# A minibinder against a DUF4440 domain-containing protein from Trichoplax

The binder covered a patch of strands and adjoining loops on its target, a DUF4440 domain-containing protein from Trichoplax. This surface mixed exposed nonpolar side chains with charged and polar ones.

Target sequence: MASGSESDIGDKISKASKKFHDTLNSNNLDEIKSMYTSDATLMPHGYESVIGNEAITEFYRSLKREGATHGKVSMVEWGAIGHDLLFERGTFTVYTKEGVPIDVGKYVTIWKEIDQELKAYIDIANSNSRNSSN

Starting minibinder, 86 residues: GISPENAYAIYDFLLEVGLVEVDLAKGGPRFASDEPDDVNRRKLRAALRELFARAKASGDNPSLAALGDAPLFEETLEYFFERLRQ

The predicted pose of the binder on its target:
Amino acid sequence: MASGSESDIGDKISKASKKFHDTLNSNNLDEIKSMYTSDATLMPHGYESVIGNEAITEFYRSLKREGATHGKVSMVEWGAIGHDLLFERGTFTVYTKEGVPIDVGKYVTIWKEIDQELKAYIDIANSNSRNSSN
Amino acid sequence: GISPENAYAIYDFLLEVGLVEVDLAKGGPRFASDEPDDVNRRKLRAALRELFARAKASGDNPSLAALGDAPLFEETLEYFFERLRQ
């Protein structure tokens, strides 16, 4: 069967994505640092780019303090884009600590494989919001 | 009230089945269609029954499953209906 390599890629990404979101949804944010490369870039909707895994970890701590404490993603598409680089795109929902959904959007994550482990390298999220003002 | 964990599970399911959408202009979730209140209440009841039955069968979330029992079920239905109908 020709699909074994494609299945392996999808499994690796799903595992890394699940581990990342489980960690983000817990109170154990120190582990976020190890899930990004040291030179990673996070591009969150409405903010300047956040560069480096330490800065990215602090960014997520600040979001948690502001009430955006729980995220869920649904992966739509994935694949290889070169040596050691994989992509994932999908949709996300952000919830408050009370469990109320407050944002829905879409994302692309570029994963880098380092020592057979995937780490997020470039991560962009774009809200479906049109910046309503009332 | 509804615990945050249970609210998350309920809203997540309601978004998944398309009964609810997030209206960012209004700052939160709402019924996805402009059906009459009695129609949306009936759809919500059916969706909640399905969710709580799945939770009971799986055994993975006993707190969520407990909301399917008669006195809590109607309280939960009313709680979400009032918040979603705008």

The binder's first helix lay against target residues H70, K72 and Y95 and the loop from E98 to P101. A binder loop extended the interface over the target's V100, P101, I102, V104 and S129. All structures and outcomes described here were computed, and none was measured in an experiment. Each mutant was made from the working design, the best sequence up to that point, and its edits were retained only where stated.

## The first helix

An edit of D to F at position 12 removed an aspartate that formed a salt bridge with the target's K72 and a hydrogen bond to its Y95. The mutant ranked lower than the starting design. It could not be placed reliably on the target, plausibly because a phenyl ring can supply neither polar interaction.

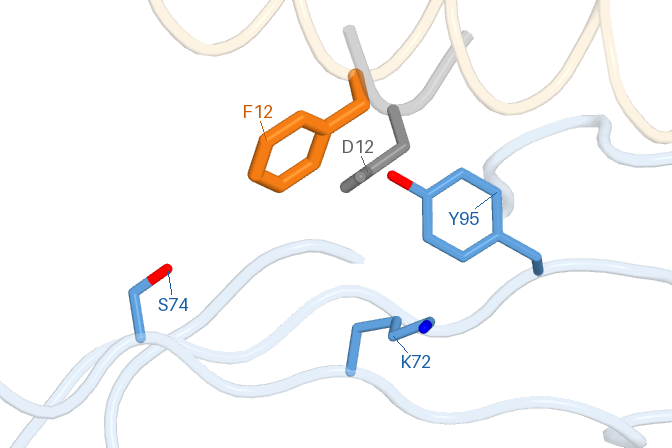
D to F at position 12, with the old side chain in gray, the new one in orange and target residues K72, S74 and Y95 in blue. Each close-up shows one of several predicted models, with close polar atoms joined by dashes; the discussion ignores those that don't recur across predictions.

Y to W at position 8 and Y to L at position 11 replaced tyrosines that lay against the target's H70 and Y95, and its V100 and P101, respectively. The predicted loss was large. No dependable binding arrangement emerged, and either added bulk at position 8 or the missing ring at position 11 could have been responsible.

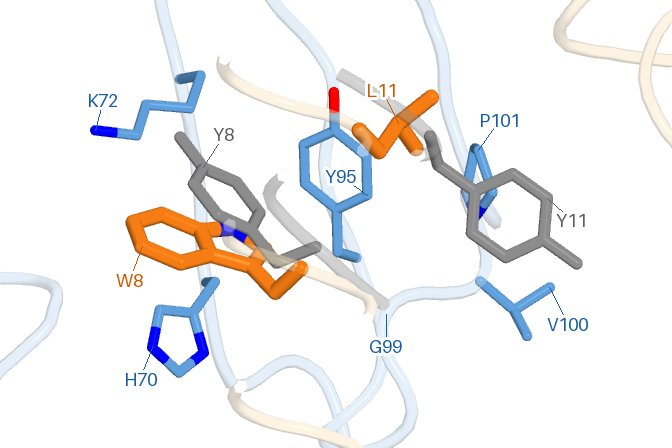
Y to W at position 8 and Y to L at position 11, with target residues H70, Y95, V100 and P101.

Y to K at position 11 again removed the ring covering the target's V100 and P101, while A to K at position 25 changed a loop residue with no stable contact. By the model, this mutant was much less likely to bind. Its placement was uncertain; a charged lysine may be a poor cover for nonpolar side chains.

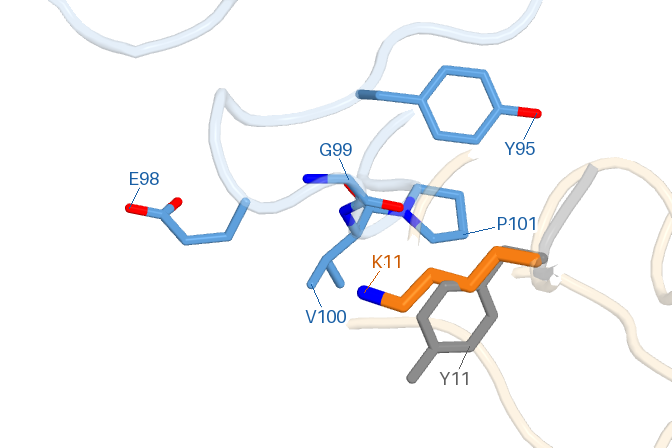
Y to K at position 11, superimposed on the earlier design's pose, with target residues V100 and P101.

P to Y at position 4 and A to G at position 7 altered residues resting on the target's E98 and G99, respectively. The predicted effect was negative. Y4 still met E98, but G7 only grazed G99. Glycine lacks alanine's methyl group and tends to destabilize helices, which may have contributed.

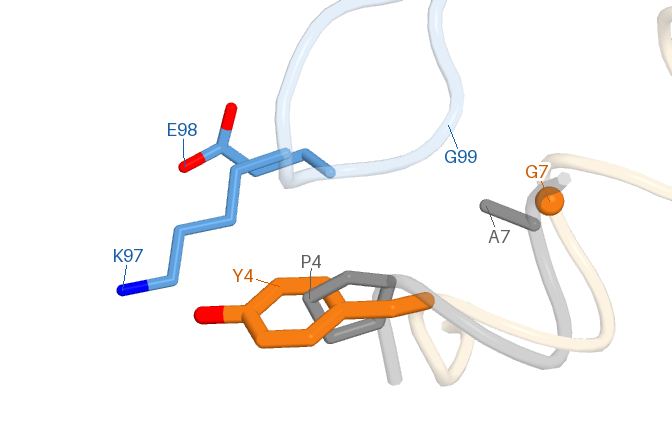
P to Y at position 4 and A to G at position 7, with target residues K97, E98 and G99.

P to Y at position 4, beside the target's E98, was then paired with Y to R at position 8, where tyrosine touched the target's H70 and Y95. This mutant ranked higher and became the working design. Y4 now reached target residues H70, K97, E98 and G99, while R8 lay against Y95 and the similarly charged K72. The binder's D12 shifted its packing from K72 to Y95, and its A7 left G99. The broader reach of Y4 may have outweighed the charge repulsion.

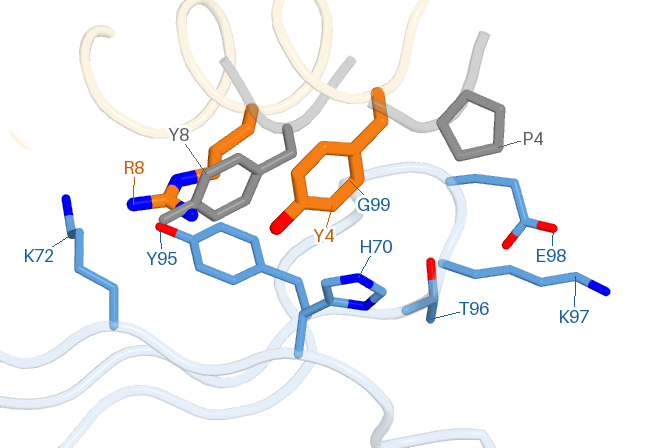
P to Y at position 4 and Y to R at position 8, with target residues H70, K72, Y95 and G99.

## Where helix and loop share the target surface

One mutant combined Y to W at position 4, Y to V at position 11 and G to F at position 27. On the target, Y4 had covered H70 and K97 to G99, Y11 had covered V100 and P101, and G27 had brushed I102. The edits were predicted to diminish binding sharply. Without a trustworthy model of the complex, the loss could not be traced to any one of them.

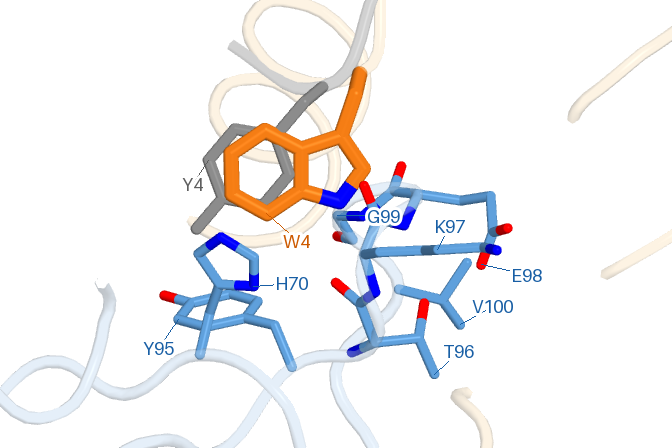
Y to W at position 4, superimposed on the earlier design's pose, with target residues H70, Y95 and G99.

L to F at position 15 enlarged a side chain seated on the target's P101. This single edit brought a large predicted loss. F15 kept P101 and added the target's V104, so the contacts did not explain the result; perhaps the rigid ring fitted less comfortably than leucine.

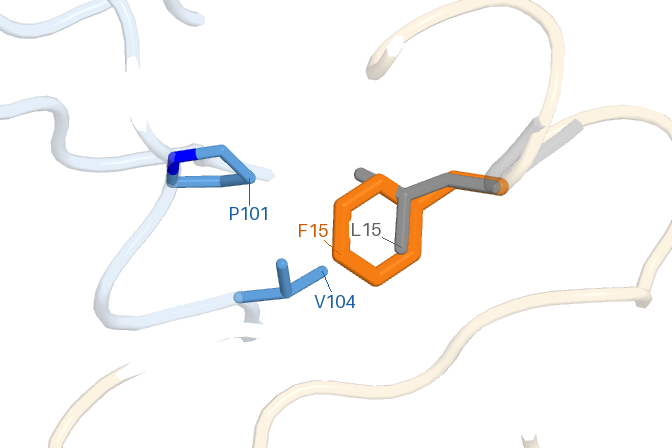
L to F at position 15, with target residues P101 and V104.

Y to R at position 4 replaced the ring on the target's H70 and K97 to G99. It came with L to D at position 24, where leucine touched the target's D103 and S129 and made a backbone hydrogen bond to the latter. The mutant ranked far lower. The binder shifted, R4 retained only K97 and E98, and D24 skimmed the target's N131 and S132. The binder's R8 and D12 also lost packing. Repulsion between D24 and D103 was one possible cause, and removal of the ring another.

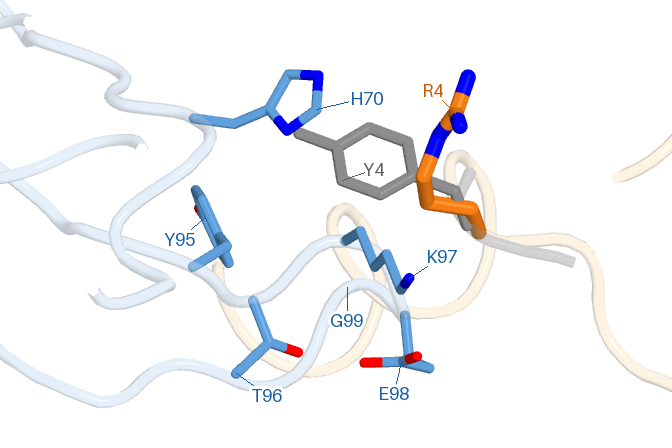
Y to R at position 4, with target residues H70, K97, E98 and G99.

R to W at position 8 changed the arginine beside the target's K72 and Y95, and V to Y at position 22 changed a valine nestled against its P101 to V104 stretch. The predicted effect was strongly negative. The model found no convincing pose, possibly because one or both rings were too large for their sites.

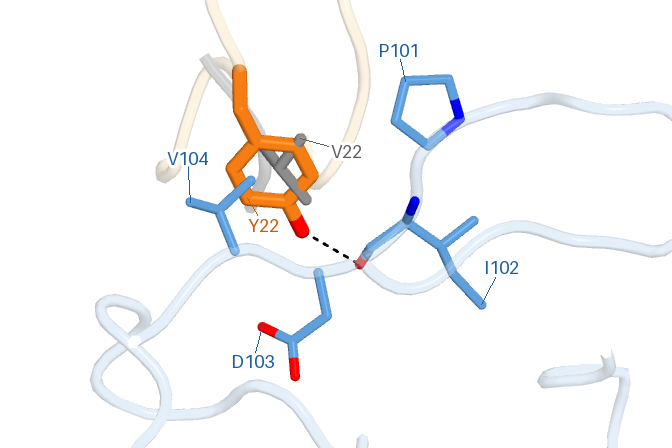
V to Y at position 22, with target residues P101, I102, D103 and V104.

R to S at position 8 replaced that same arginine next to the target's K72 and Y95. The result was a predicted gain, and serine entered the working design. S8 kept contact with Y95, the binder's Y4 exchanged the target's E98 for Y95, and its A7 returned to G99. A small, neutral residue probably relieved repulsion from K72 and left room for Y4.

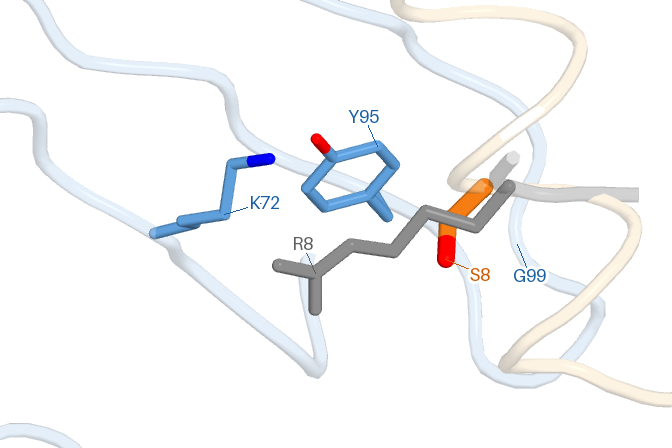
R to S at position 8, with target residues K72, Y95 and G99.

## The binder loop and the start of the helix

G to L at position 28 and P to L at position 29 replaced a glycine that grazed the target's P101 and a proline that rested on its V100 and P101. The model judged this mutant less likely to bind. L28 made no lasting contact and L29 kept only P101. The binder's Y11 took over G99 from A7, and its V22 lost the target's V104. Glycine and proline may have supported a loop shape that leucines did not.

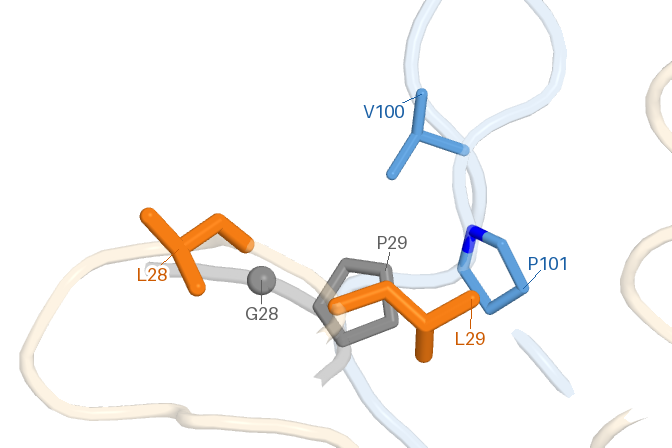
G to L at position 28 and P to L at position 29, with target residues V100 and P101.

Y to L at position 4 removed the ring from the target's H70, Y95 and G99, while A to Y at position 7 enlarged another neighbor of G99. A large predicted loss followed. L4 touched only the target's E98, which Y7 scarcely reached. New contacts at binder positions 15, 22 and 24 apparently could not offset a poorer fit at the start of the helix.

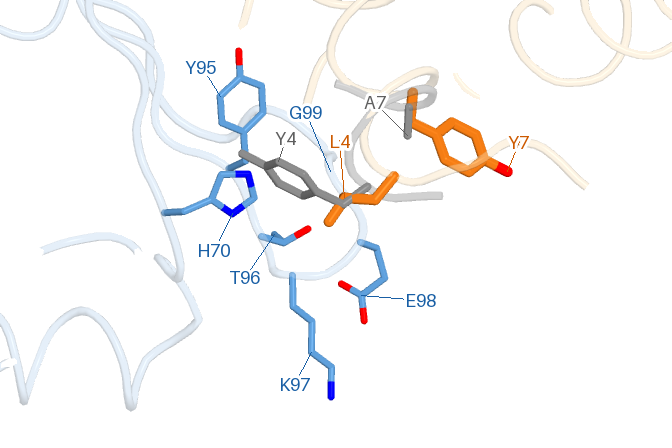
Y to L at position 4 and A to Y at position 7, with target residues H70, Y95, E98 and G99.

L to N at position 24 and G to I at position 27 replaced a leucine touching the target's D103, S129 and N134 and a glycine at the edge of its I102. The ranking was essentially unchanged, and the working design stood. N24 lightly touched the target's S129 and N131, and I27 had no consistent partner. Gains elsewhere may have compensated: from the binder, S8 hydrogen-bonded to K72, L15 reached V104, and D23 made a backbone hydrogen bond to S129.

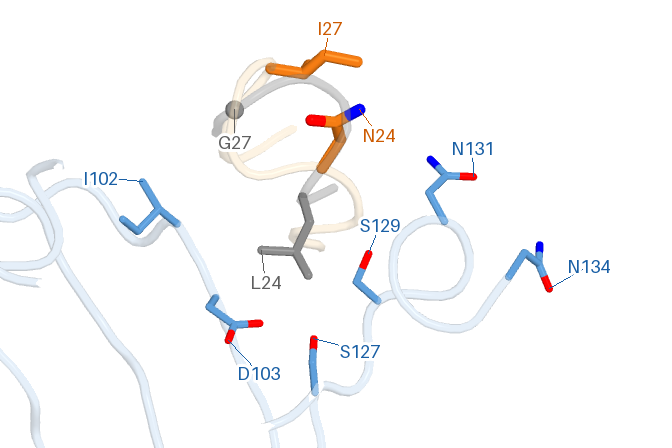
L to N at position 24 and G to I at position 27, with target residues I102, D103, S129 and N131.

Y to H at position 4 shrank the ring on the target's H70, Y95 and G99, and V to W at position 22 enlarged the residue on its P101, I102 and V104. Binding was predicted to diminish greatly. No reliable complex was obtained. As with tyrosine earlier, crowding at position 22 was plausible, though neither edit there was tested alone.

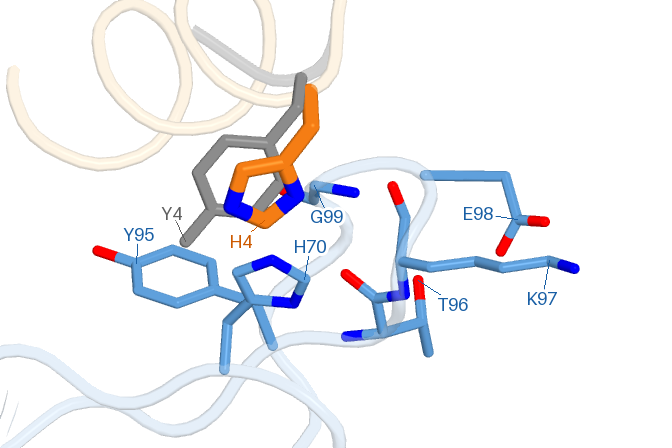
Y to H at position 4, with target residues H70, Y95 and G99.

Y to P at position 4 restored the starting residue in place of the tyrosine on the target's H70, Y95 and G99. The mutant ranked lower. P4 met only the target's E98 and the binder's A7 lost G99, although positions 15, 22 and 24 gained contacts. This reversal isolated a benefit of tyrosine, probably its reach toward H70 and Y95.

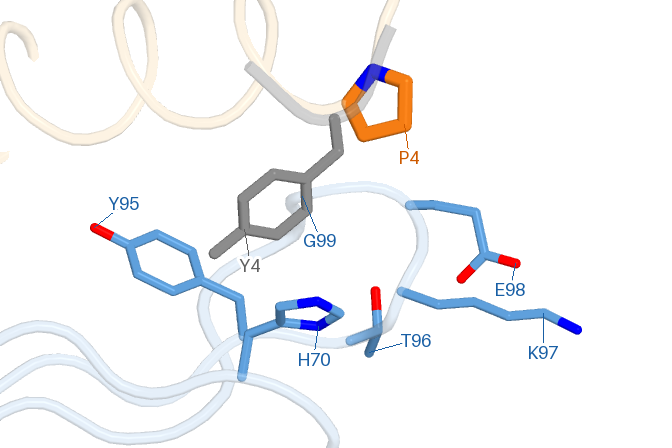
Y to P at position 4, with target residues H70, Y95, E98 and G99.

## Along the target from E98 to D103

A to K at position 7 lengthened the residue on the target's G99, and L to P at position 24 replaced the leucine on its D103, S129 and N134. Together they had a negative predicted effect. K7 hydrogen-bonded to the backbone of the target's E98, and P24 kept D103 and S129. The binder's Y4 traded the target's Y95 for E98, which may have cost more than added packing by L15 and V22 repaid.

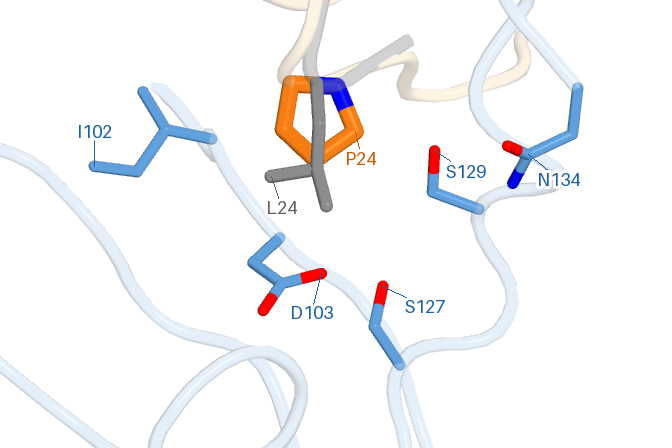
L to P at position 24, with target residues D103, S129 and N134.

D to E at position 23, L to R at position 24 and A to E at position 25 changed consecutive loop residues. D23 had hydrogen-bonded to the target's N131, A25 had leaned on that residue, and L24 had touched the target's D103, S129 and N134. The edits were predicted to boost binding, and all were retained. R24 formed a salt bridge with D103 and a backbone hydrogen bond to S129; it also lay against the target's H45 and hydrogen-bonded to its backbone. Both glutamates made only glancing contacts, while the binder's V22 gained D103. Arginine's pairing with an acidic site was the likeliest explanation, though its contribution was not isolated.

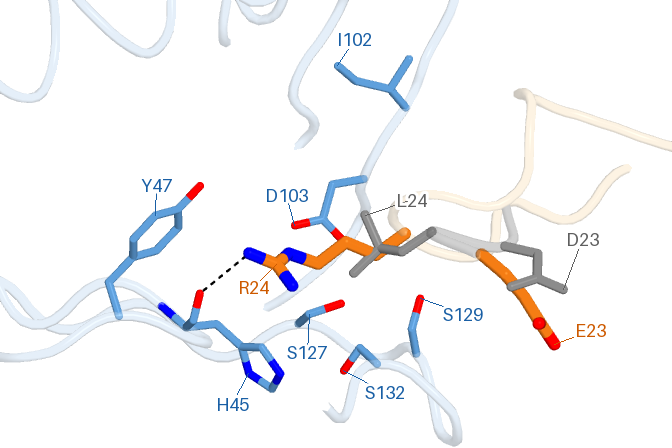
L to R at position 24 and D to E at position 23, with target residues H45, I102, D103 and S129.

Y to L at position 11 took the ring off the target's V100 and P101, and E to S at position 23 shortened a residue that skimmed its I102, S129 and N131. By the model, binding became far less likely. The binder could not be positioned with confidence. Since E23 made so little contact, suspicion fell on the loss of Y11.

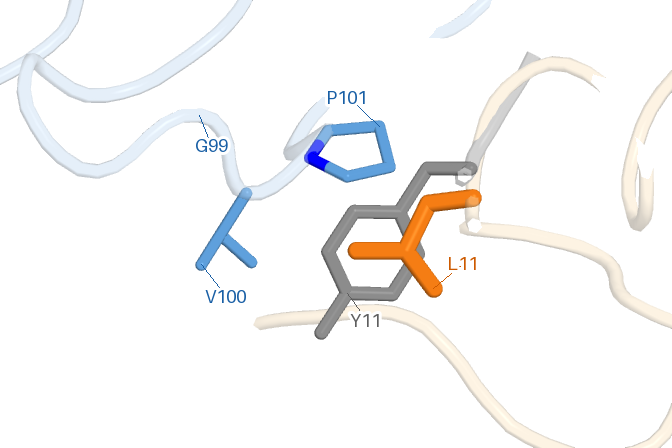
Y to L at position 11, with target residues G99, V100 and P101.

## The interface as a whole

The best design carried Y4, S8, E23, R24 and E25. It ranked far higher than the start, and its interface was predicted with confidence.

Final sequence: GISYENASAIYDFLLEVGLVEVEREKGGPRFASDEPDDVNRRKLRAALRELFARAKASGDNPSLAALGDAPLFEETLEYFFERLRQ

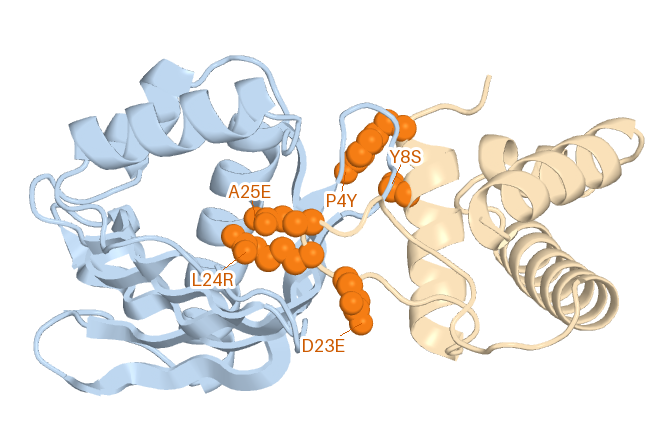
The final complex, with the target in pale blue, the binder in pale orange and side chains that differ from the start as orange spheres.

The predictions favored a binder that covered the target's V100, P101, I102 and V104 with Y11, L15, V22 and P29. Every mutant lacking Y11 or V22 ranked far lower, although each carried other edits. On one flank, the model preferred tyrosine at binder position 4 against H70 and Y95, a small neutral serine over arginine at position 8, and aspartate at position 12 to pair with K72. On the other, it favored a loop presenting arginine at position 24 to the target's D103 and H45.

The same predictions argued against positive charge beside the target's K72 and against phenylalanine at binder positions 12 and 15. More tentatively, because the edits came in combination, they disfavored large rings at position 22, aspartate or proline at position 24, and replacement of A7 or the G28 and P29 pair.